User: A phenylalanine sits on a loop in the middle of this site, on a VOC domain-containing protein from the Terrabacteria group. How does my antibody Fv meet it?

Target: MSVMTVPAINSVAWFEFGTNQPEKVKEFYGELFDWKYVLNTNTPGVTYHSVMTPGAQQPAGGVWDSEGGFPDYAVFYVVVQDVAATVARAERLGAEVLMAPVSDSAGFTFARLRDTAGNHFGVFSAPAR

Starting antibody: VH: EVQLVQSGAEVKKPGESLKISCKGSGYTFTDFALGWVRQMPGKGLEWMGLIFPRKSRTEYSPSFQGQVTISADKSITTAYLQWSSLKASDTAMYYCARAFGSDDDDGPSWGQGTLVTVSS VL: DIVMTQTPLSSPVTLGQPASISCRSSQSPKPMFSPTMRSWLQQRPGQPPRLLIYEVSSRASGVPDRFSGSGAGTDFTLKISRVEAEDVGVYYCMQTTHRSSTFGGGTKVEIK

Co-folded model of the target and the binder:
């Protein structure tokens, strides 16, 4: 019997590249770590590939094609229960909001922040059950 | 070094067509979005729209949708802003700007501007 | 669309004294991924704009350390610790998504 591991609240649960050279990024990490990529069709008007790491049953991260309209980044995401509450608390702790909370069509909510040392990271929540 | 060089100043009459250009060099043209900004005399900056040259995809500010055409020719790394029928209210300075793409300190690069004067 | 409200419209300052410019963006709920970048531009008289600050607080290459940016929520601020004669011009806040940018109305900094 196998037990599916559900990401613990407040754990790192996703990573993301934003890049104007998505083919170079996918090729590099694919060659280095044997990562595979699946085109994500859940976000209209956005070219996004999910990353399958070796042996994984579900995607571990993503590659967003910015088309050169936004600076490049590579960030981790922490899964949280309430993104808006987490962002408000992070601001009180001195964080800067880089991307305000936004939800996708599947009900996931995301935000991006800069911590008090200047590092970019993200948070997200799964859809309500 | 990233450079955006715009075509020279224009003096036109209402109703005439016009196409001004912005040539990029010192970077891979198809890797970056390129936008157009209007500055009317004595006024602030207004975003007009942009092009993503790789797929020739354009996005317009609502105020400029249907008023101008943005295009690019990848073979000569040049973007264009075009009017089919100029109005006196189109008198302004027009800038092209390359949006961010990759590295830490690379911000938008701006062209030198093209002054367009439309008078009867 | 995002509305950028910039204050003050005019900032006359004594040479060597500090200046502070504020910008507030409207809360714009985008339905999908729409990362934003908040920036400050300087436009000296007769010149095109140039980037001063990007990603709220990062100085662009060649920008003196007397320029600093900070932010909280929808508000962000440009400070000049000691205004010099070369700092005369109009300053614009800017918010960029990968598909569009929005500018504030501008703040004219001048020596009184």
């Amino acid at each position: 019997m196998s037990v599916m591991t559900v990401p613990a609240i407040n754990s790192v649960a996703w990573f993301e590249f934003g890049t104007n050279q998505p083919e170079k990024v996918k090729e590099f990490y694919g060659e280095l770590f044997d990562w595979k990529y699946v085109l994500n069709t859940n976000t209209p008007g956005v070219t996004y590939h999910s990353v399958m790491t070796p042996g994984a049953q579900q995607p571990a991260g993503g590659v967003w094609d910015s088309e050169g309209g936004f600076p490049d980044y590579a960030v981790f995401y922490v899964v949280v229960q309430d993104v808006a509450a987490t962002v408000a608390r992070a601001e009180r702790l001195g964080a800067e909001v880089l991307m305000a909370p936004v939800s996708d069509s599947a009900g996931f909510t995301f935000a991006r922040l800069r911590d008090t040392a200047g590092n970019h990271f993200g948070v997200f929540s799964a859809p309500a059950r | 070094e990233v450079q955006l060089v715009q075509s020279g100043a224009e003096v036109k009459k209402p109703g005439e067509s016009l196409k001004i250009s912005c040539k990029g060099s010192g970077y891979t043209f198809t890797d970056f979005a390129l936008g157009w900004v209007r500055q009317m005399p004595g006024k602030g900056l207004e975003w007009m729209g942009l092009i993503f040259p790789r797929k020739s995809r354009t996005e317009y500010s609502p105020s400029f949708q249907g008023q101008v055409t943005i295009s690019a020719d990848k073979s000569i790394t040049t973007a264009y802003l075009q009017w089919s029928s100029l109005k006196a209210s189109d008198t302004a300075m027009y800038y092209c700007a390359r949006a961010f793409g990759s590295d830490d300190d690379d911000g938008p690069s701006w062209g030198q501007g093209t002054l367009v004067t439309v008078s009867s | 669309d995002i509305v950028m409200t910039q204050t003050p419209l005019s900032s006359p300052v004594t040479l060597g004294q500090p200046a502070s410019i504020s910008c507030r963006s409207s809360q714009s709920p985008k339905p999908m991924f729409s990362p934003t970048m908040r920036s400050w531009l300087q436009q000296r008289p007769g010149q095109p704009p140039r980037l001063l600050i990007y990603e709220v607080s990062s100085r662009a290459s060649g920008v003196p350390d007397r320029f600093s940016g900070s932010g909280a929520g929808t508000d962000f601020t440009l400070k000049i610790s000691r205004v010099e004669a070369e700092d005369v011009g109009v300053y614009y806040c800017m918010q960029t998504t990968h598909r569009s940018s929005t500018f504030g109305g501008g703040t004219k900094v001048e020596i009184k």

Reply: All structures and binding effects here are computed, with no experimental measurements. Numbering runs sequentially along each chain. Your phenylalanine is target Phe70, contacted by heavy-chain Phe100 and light-chain Pro35 and Met37. Nearby, heavy-chain Arg54 and Arg57 form salt bridges with target Asp65 and Glu67. Each round compares one change with the parent sequence, meaning the best design so far.

User: Is binding preserved, improved or reduced following light-chain Met37Leu?

Reply: Preserved, in the prediction, so the parent sequence stays. Both side chains at this CDR-L1 position rest against target Phe70 and Pro71, suggesting that either hydrophobic shape serves. Light-chain His98 loses its contact with target Gly69.

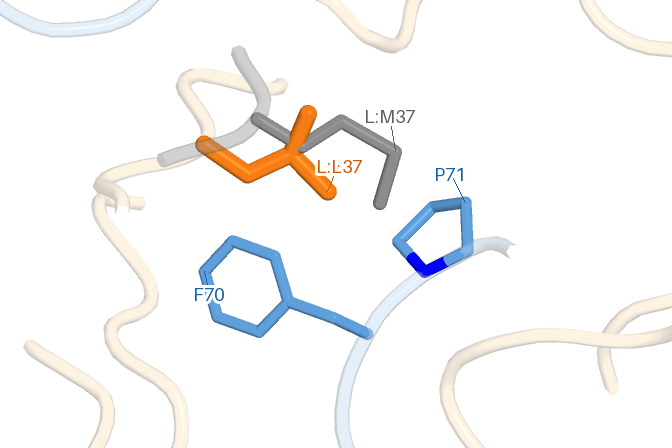
Light-chain Met37Leu beside target Phe70 and Pro71, with the old side chain gray, the new one orange and target residues blue. Only one of the repeated predictions is pictured each time, with dashes for its possible hydrogen bonds; the text goes by what most predictions agree on, which may be fewer bonds.

User: Does heavy-chain Ser102Gly loosen the antibody's hold?

Reply: No, the modelled hold is unaffected, and serine stays. In CDR-H3, serine only grazes target Asp72, whereas glycine hydrogen-bonds to it through the backbone. Glycine's extra flexibility may offset that gain.

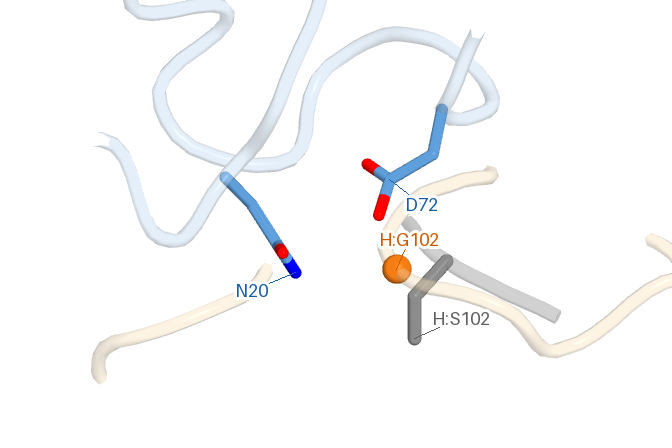
Heavy-chain Ser102Gly with target Asn20 and Asp72.

User: Which word fits binding with light-chain Pro35Val, stronger or weaker?

Reply: Neither; it is predicted to be about equal, so proline remains. This CDR-L1 proline lies against target Trp64 and Phe70. Valine keeps the phenylalanine but trades the tryptophan for target Arg112, apparently an even exchange. Heavy-chain Ala99 also replaces light-chain His98 against target Gly69.

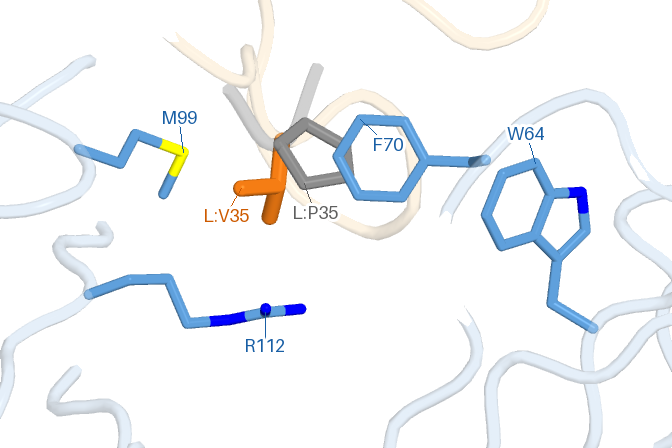
Light-chain Pro35Val with target Trp64, Phe70, Met99 and Arg112.

User: Is heavy-chain Ser102Asn deleterious to binding?

Reply: No, it is computed to be neutral and is not kept. The longer asparagine presses against target Asp72 and hydrogen-bonds to it, while heavy-chain Ala99 gains contact with target Gly69. Polar groups give up water to pair, which may cancel the benefit.

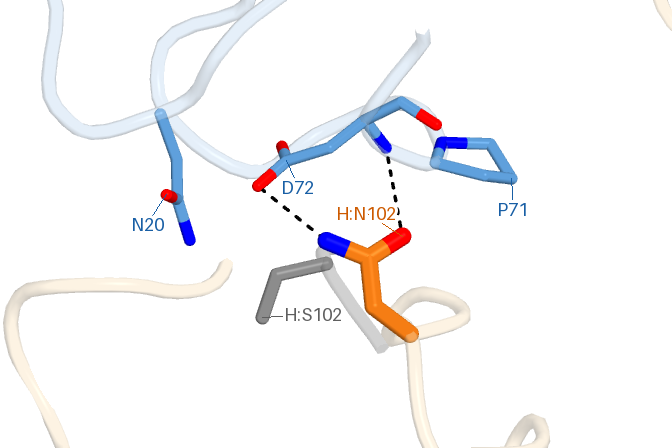
Heavy-chain Ser102Asn with target Asn20, Pro71 and Asp72.

User: Does the light-chain Val56Gly variant bind more tightly than the parent sequence?

Reply: No, it is expected to bind about as tightly, and valine stays. In CDR-L2, valine leans on target Leu98, while glycine merely brushes target Glu96. That hydrophobic contact seems dispensable.

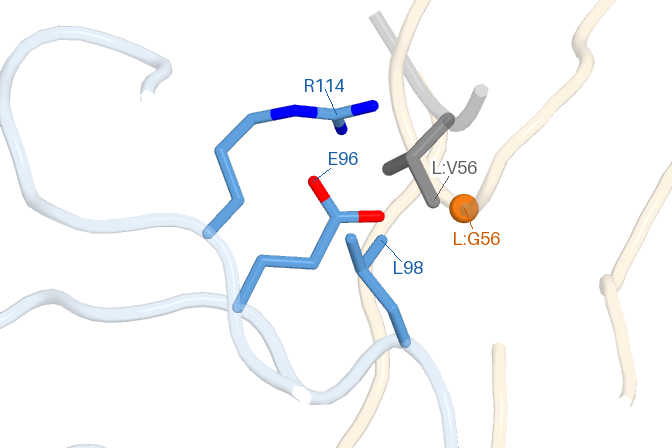
Light-chain Val56Gly with target Glu96, Leu98 and Arg114.

User: Does light-chain Pro35Ile preserve, improve or reduce binding?

Reply: It preserves predicted binding, leaving the parent sequence as it is. Isoleucine retains target Trp64 and Phe70 and also reaches target Tyr73 and Met99. A larger nonpolar group suits such neighbours, so the contacts do not explain the lack of gain.

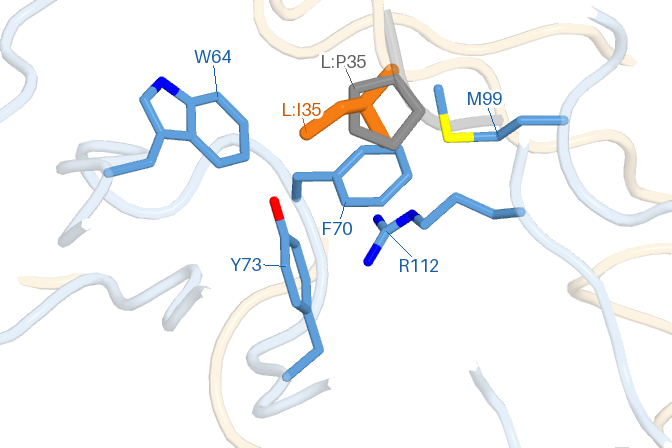
Light-chain Pro35Ile with target Trp64, Phe70, Tyr73, Met99 and Arg112.

User: Does heavy-chain Asp31Leu reduce how well the antibody holds on?

Reply: No, the predicted hold becomes firmer, and this variant becomes the parent sequence. The CDR-H1 position keeps its backbone hydrogen bond to target Asn20, and leucine now nestles against target Gln21. Elsewhere, heavy-chain Lys55 gains a salt bridge with target Asp65 and heavy-chain Ala99 meets target Gly69, while heavy-chain Arg54 loses its hydrogen bond to the target Asn20 backbone. Added packing may help, as may removing a negative charge facing an acidic site.

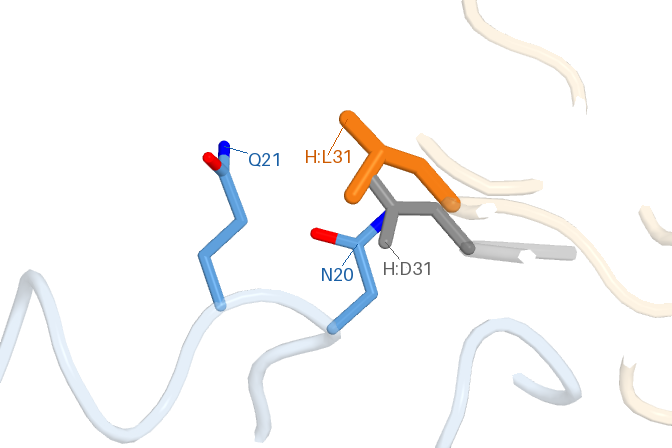
Heavy-chain Asp31Leu with target Asn20 and Gln21.

User: Is binding stronger or weaker with heavy-chain Arg57Leu?

Reply: Neither; computed binding is about equal, and arginine stays. Leucine gives up this CDR-H2 salt bridge and hardly reaches target Glu67, but light-chain Arg99 pairs with that glutamate instead, possibly compensating. The light chain also gains contacts with target Ser103 and Glu96, while light-chain Glu55 loses its salt bridge with target Arg114.

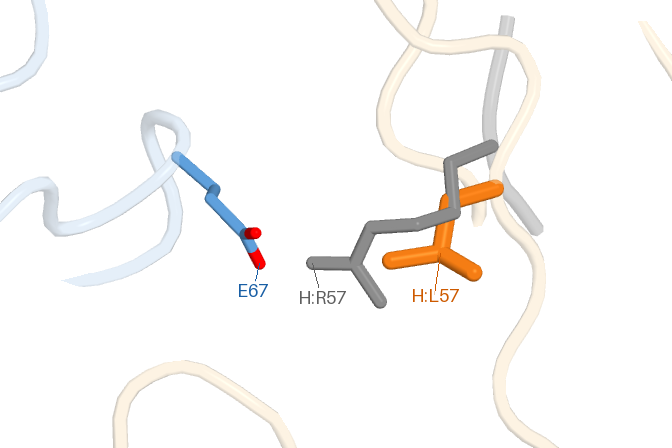
Heavy-chain Arg57Leu with target Glu67.

User: Is heavy-chain Phe100Gly deleterious?

Reply: No, it is neutral for modelled binding and is not carried forward. In the parent sequence, this CDR-H3 ring sits on target Pro71; glycine only skims target Phe70 and Pro71. Light-chain Phe33 also leaves target Glu16. Despite its size, the heavy-chain ring seems to bring little net benefit.

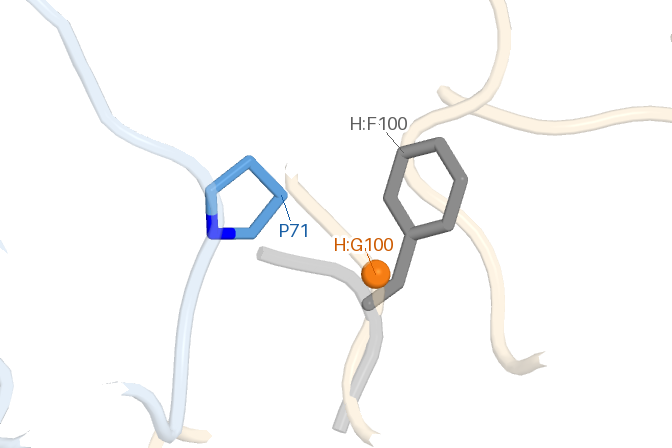
Heavy-chain Phe100Gly with target Pro71.

User: Does heavy-chain Gly101Ser make binding tighter?

Reply: No, predicted binding is about as tight, so glycine remains. This CDR-H3 glycine scarcely meets target Pro71, and serine finds no lasting partner on the target, which may explain the tie. Around it, heavy-chain Phe100 gains target Gly69 and Phe70, while losses include the hydrogen bond from light-chain Ser57 to target Glu96.

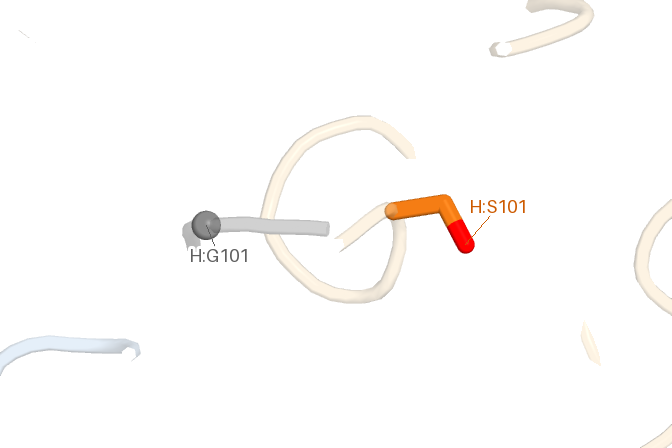
Heavy-chain Gly101Ser, with the old binder laid onto the new pose and no target residue close enough to draw.

User: Is binding preserved, improved or reduced after light-chain Pro35Tyr?

Reply: Preserved, as modelled, and proline stays. Tyrosine keeps target Phe70 and Tyr73, gives up target Trp64, and reaches target Met99 and His120. Light-chain Ser34 takes over against the tryptophan. As in the valine and isoleucine rounds, the patch seems to accommodate another shape without rewarding it.

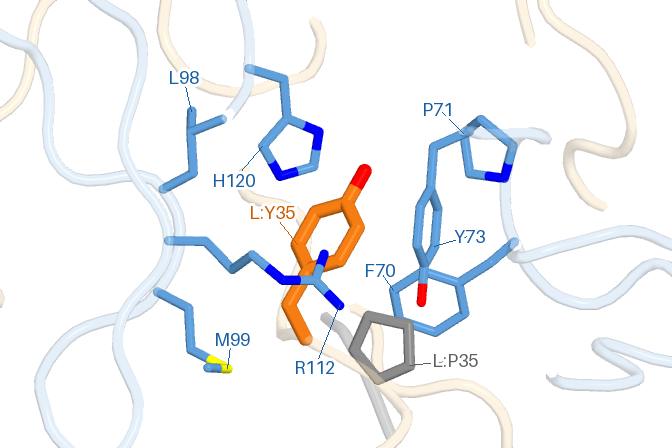
Light-chain Pro35Tyr with target residues including Phe70, Tyr73, Met99 and His120.

User: Does light-chain Pro31Ser weaken the hold on the target?

Reply: No, the computed hold is firmer, and the change joins the parent sequence. Proline lightly touches target Val102 and Ser103; serine is just as marginal, but beside target Thr43 and Val46. Light-chain Phe33 loses contact with target Glu16. These contacts do not explain the gain, though releasing proline's backbone constraint might let CDR-L1 settle more comfortably.

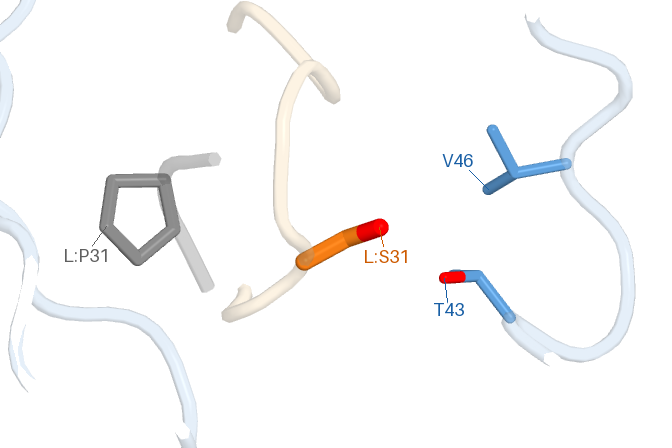
Light-chain Pro31Ser with target Thr43 and Val46, the old binder laid onto the new pose.

User: Stronger or weaker binding with heavy-chain Phe100Gln?

Reply: Stronger, by prediction, so this becomes the parent sequence. Glutamine rests on target Pro71 as phenylalanine does, but the antibody shifts on the target. Light-chain Met32 gains target Val102, and light-chain Phe33 replaces light-chain Pro35 against target Trp64. Heavy-chain Ser102 exchanges its packing and hydrogen bond with target Asp72 for a bond to that residue's backbone. Since glycine is neutral here, removing the ring is probably not enough; a slimmer, flexible side chain may permit the shift while keeping contact.

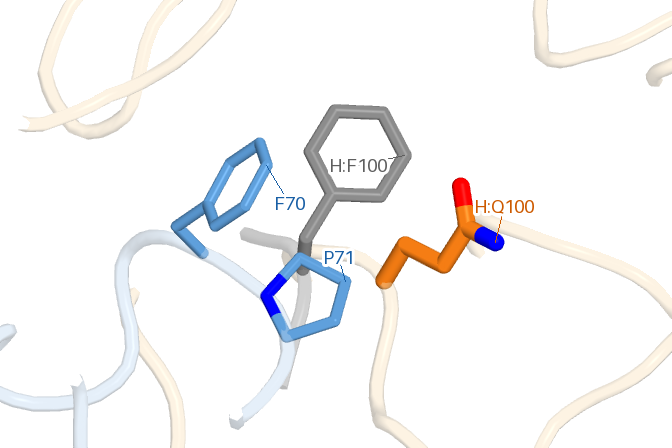
Heavy-chain Phe100Gln with target Phe70 and Pro71.

User: Is heavy-chain Ser102Lys deleterious to binding?

Reply: No, it is predicted to be neutral, and serine stays. Lysine lies along target Asp72 but loses serine's hydrogen bond to its backbone. Despite the opposite charges, no salt bridge appears.

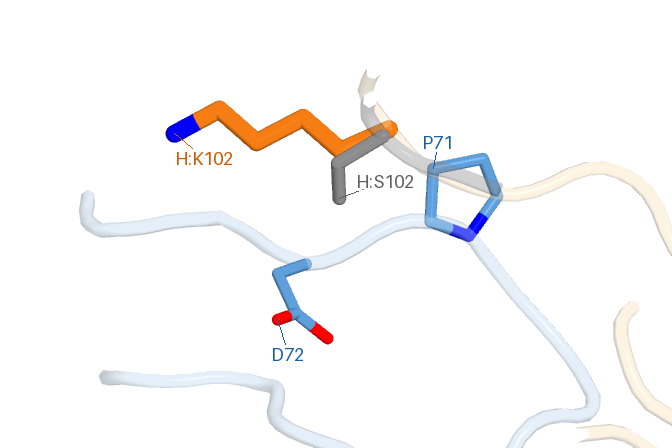
Heavy-chain Ser102Lys with target Pro71 and Asp72.

User: Which design ranks highest overall?

Reply: The one combining heavy-chain Asp31Leu, light-chain Pro31Ser and heavy-chain Phe100Gln. Its predicted binding is far better than the starting antibody's, and its interface is modelled with confidence.

Its sequence: VH: EVQLVQSGAEVKKPGESLKISCKGSGYTFTLFALGWVRQMPGKGLEWMGLIFPRKSRTEYSPSFQGQVTISADKSITTAYLQWSSLKASDTAMYYCARAQGSDDDDGPSWGQGTLVTVSS VL: DIVMTQTPLSSPVTLGQPASISCRSSQSPKSMFSPTMRSWLQQRPGQPPRLLIYEVSSRASGVPDRFSGSGAGTDFTLKISRVEAEDVGVYYCMQTTHRSSTFGGGTKVEIK

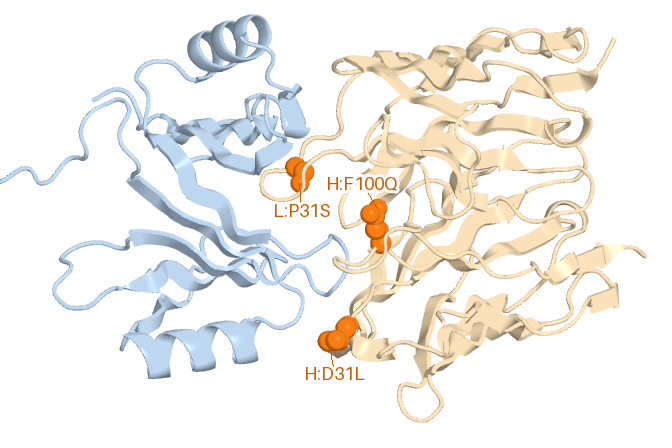
The whole final complex, with the target pale blue, the binder pale orange and side chains that differ from the start as orange spheres.

User: What does this target want from a binder?

Reply: The predictions favor mostly nonpolar and aromatic cover for target Trp64, Phe70 and Val102, supplied by light-chain Met32, Phe33, Pro35, Met37 and His98. Backbone hydrogen bonds join heavy-chain Ala33 to target Gly68 and light-chain Thr36 to target Leu98. Charges pair around these: heavy-chain Arg54 and Lys55 with target Asp65, the replaceable heavy-chain Arg57 with target Glu67, and light-chain Glu55 with target Arg114.

The clearest predicted preferences are for hydrophobic leucine at heavy-chain 31, flexible glutamine at heavy-chain 100 and small serine at light-chain 31. They argue against aspartate, phenylalanine and proline at those respective positions, and against counting on extra bulk at light-chain 35 or extra hydrogen bonds or charge at heavy-chain 102.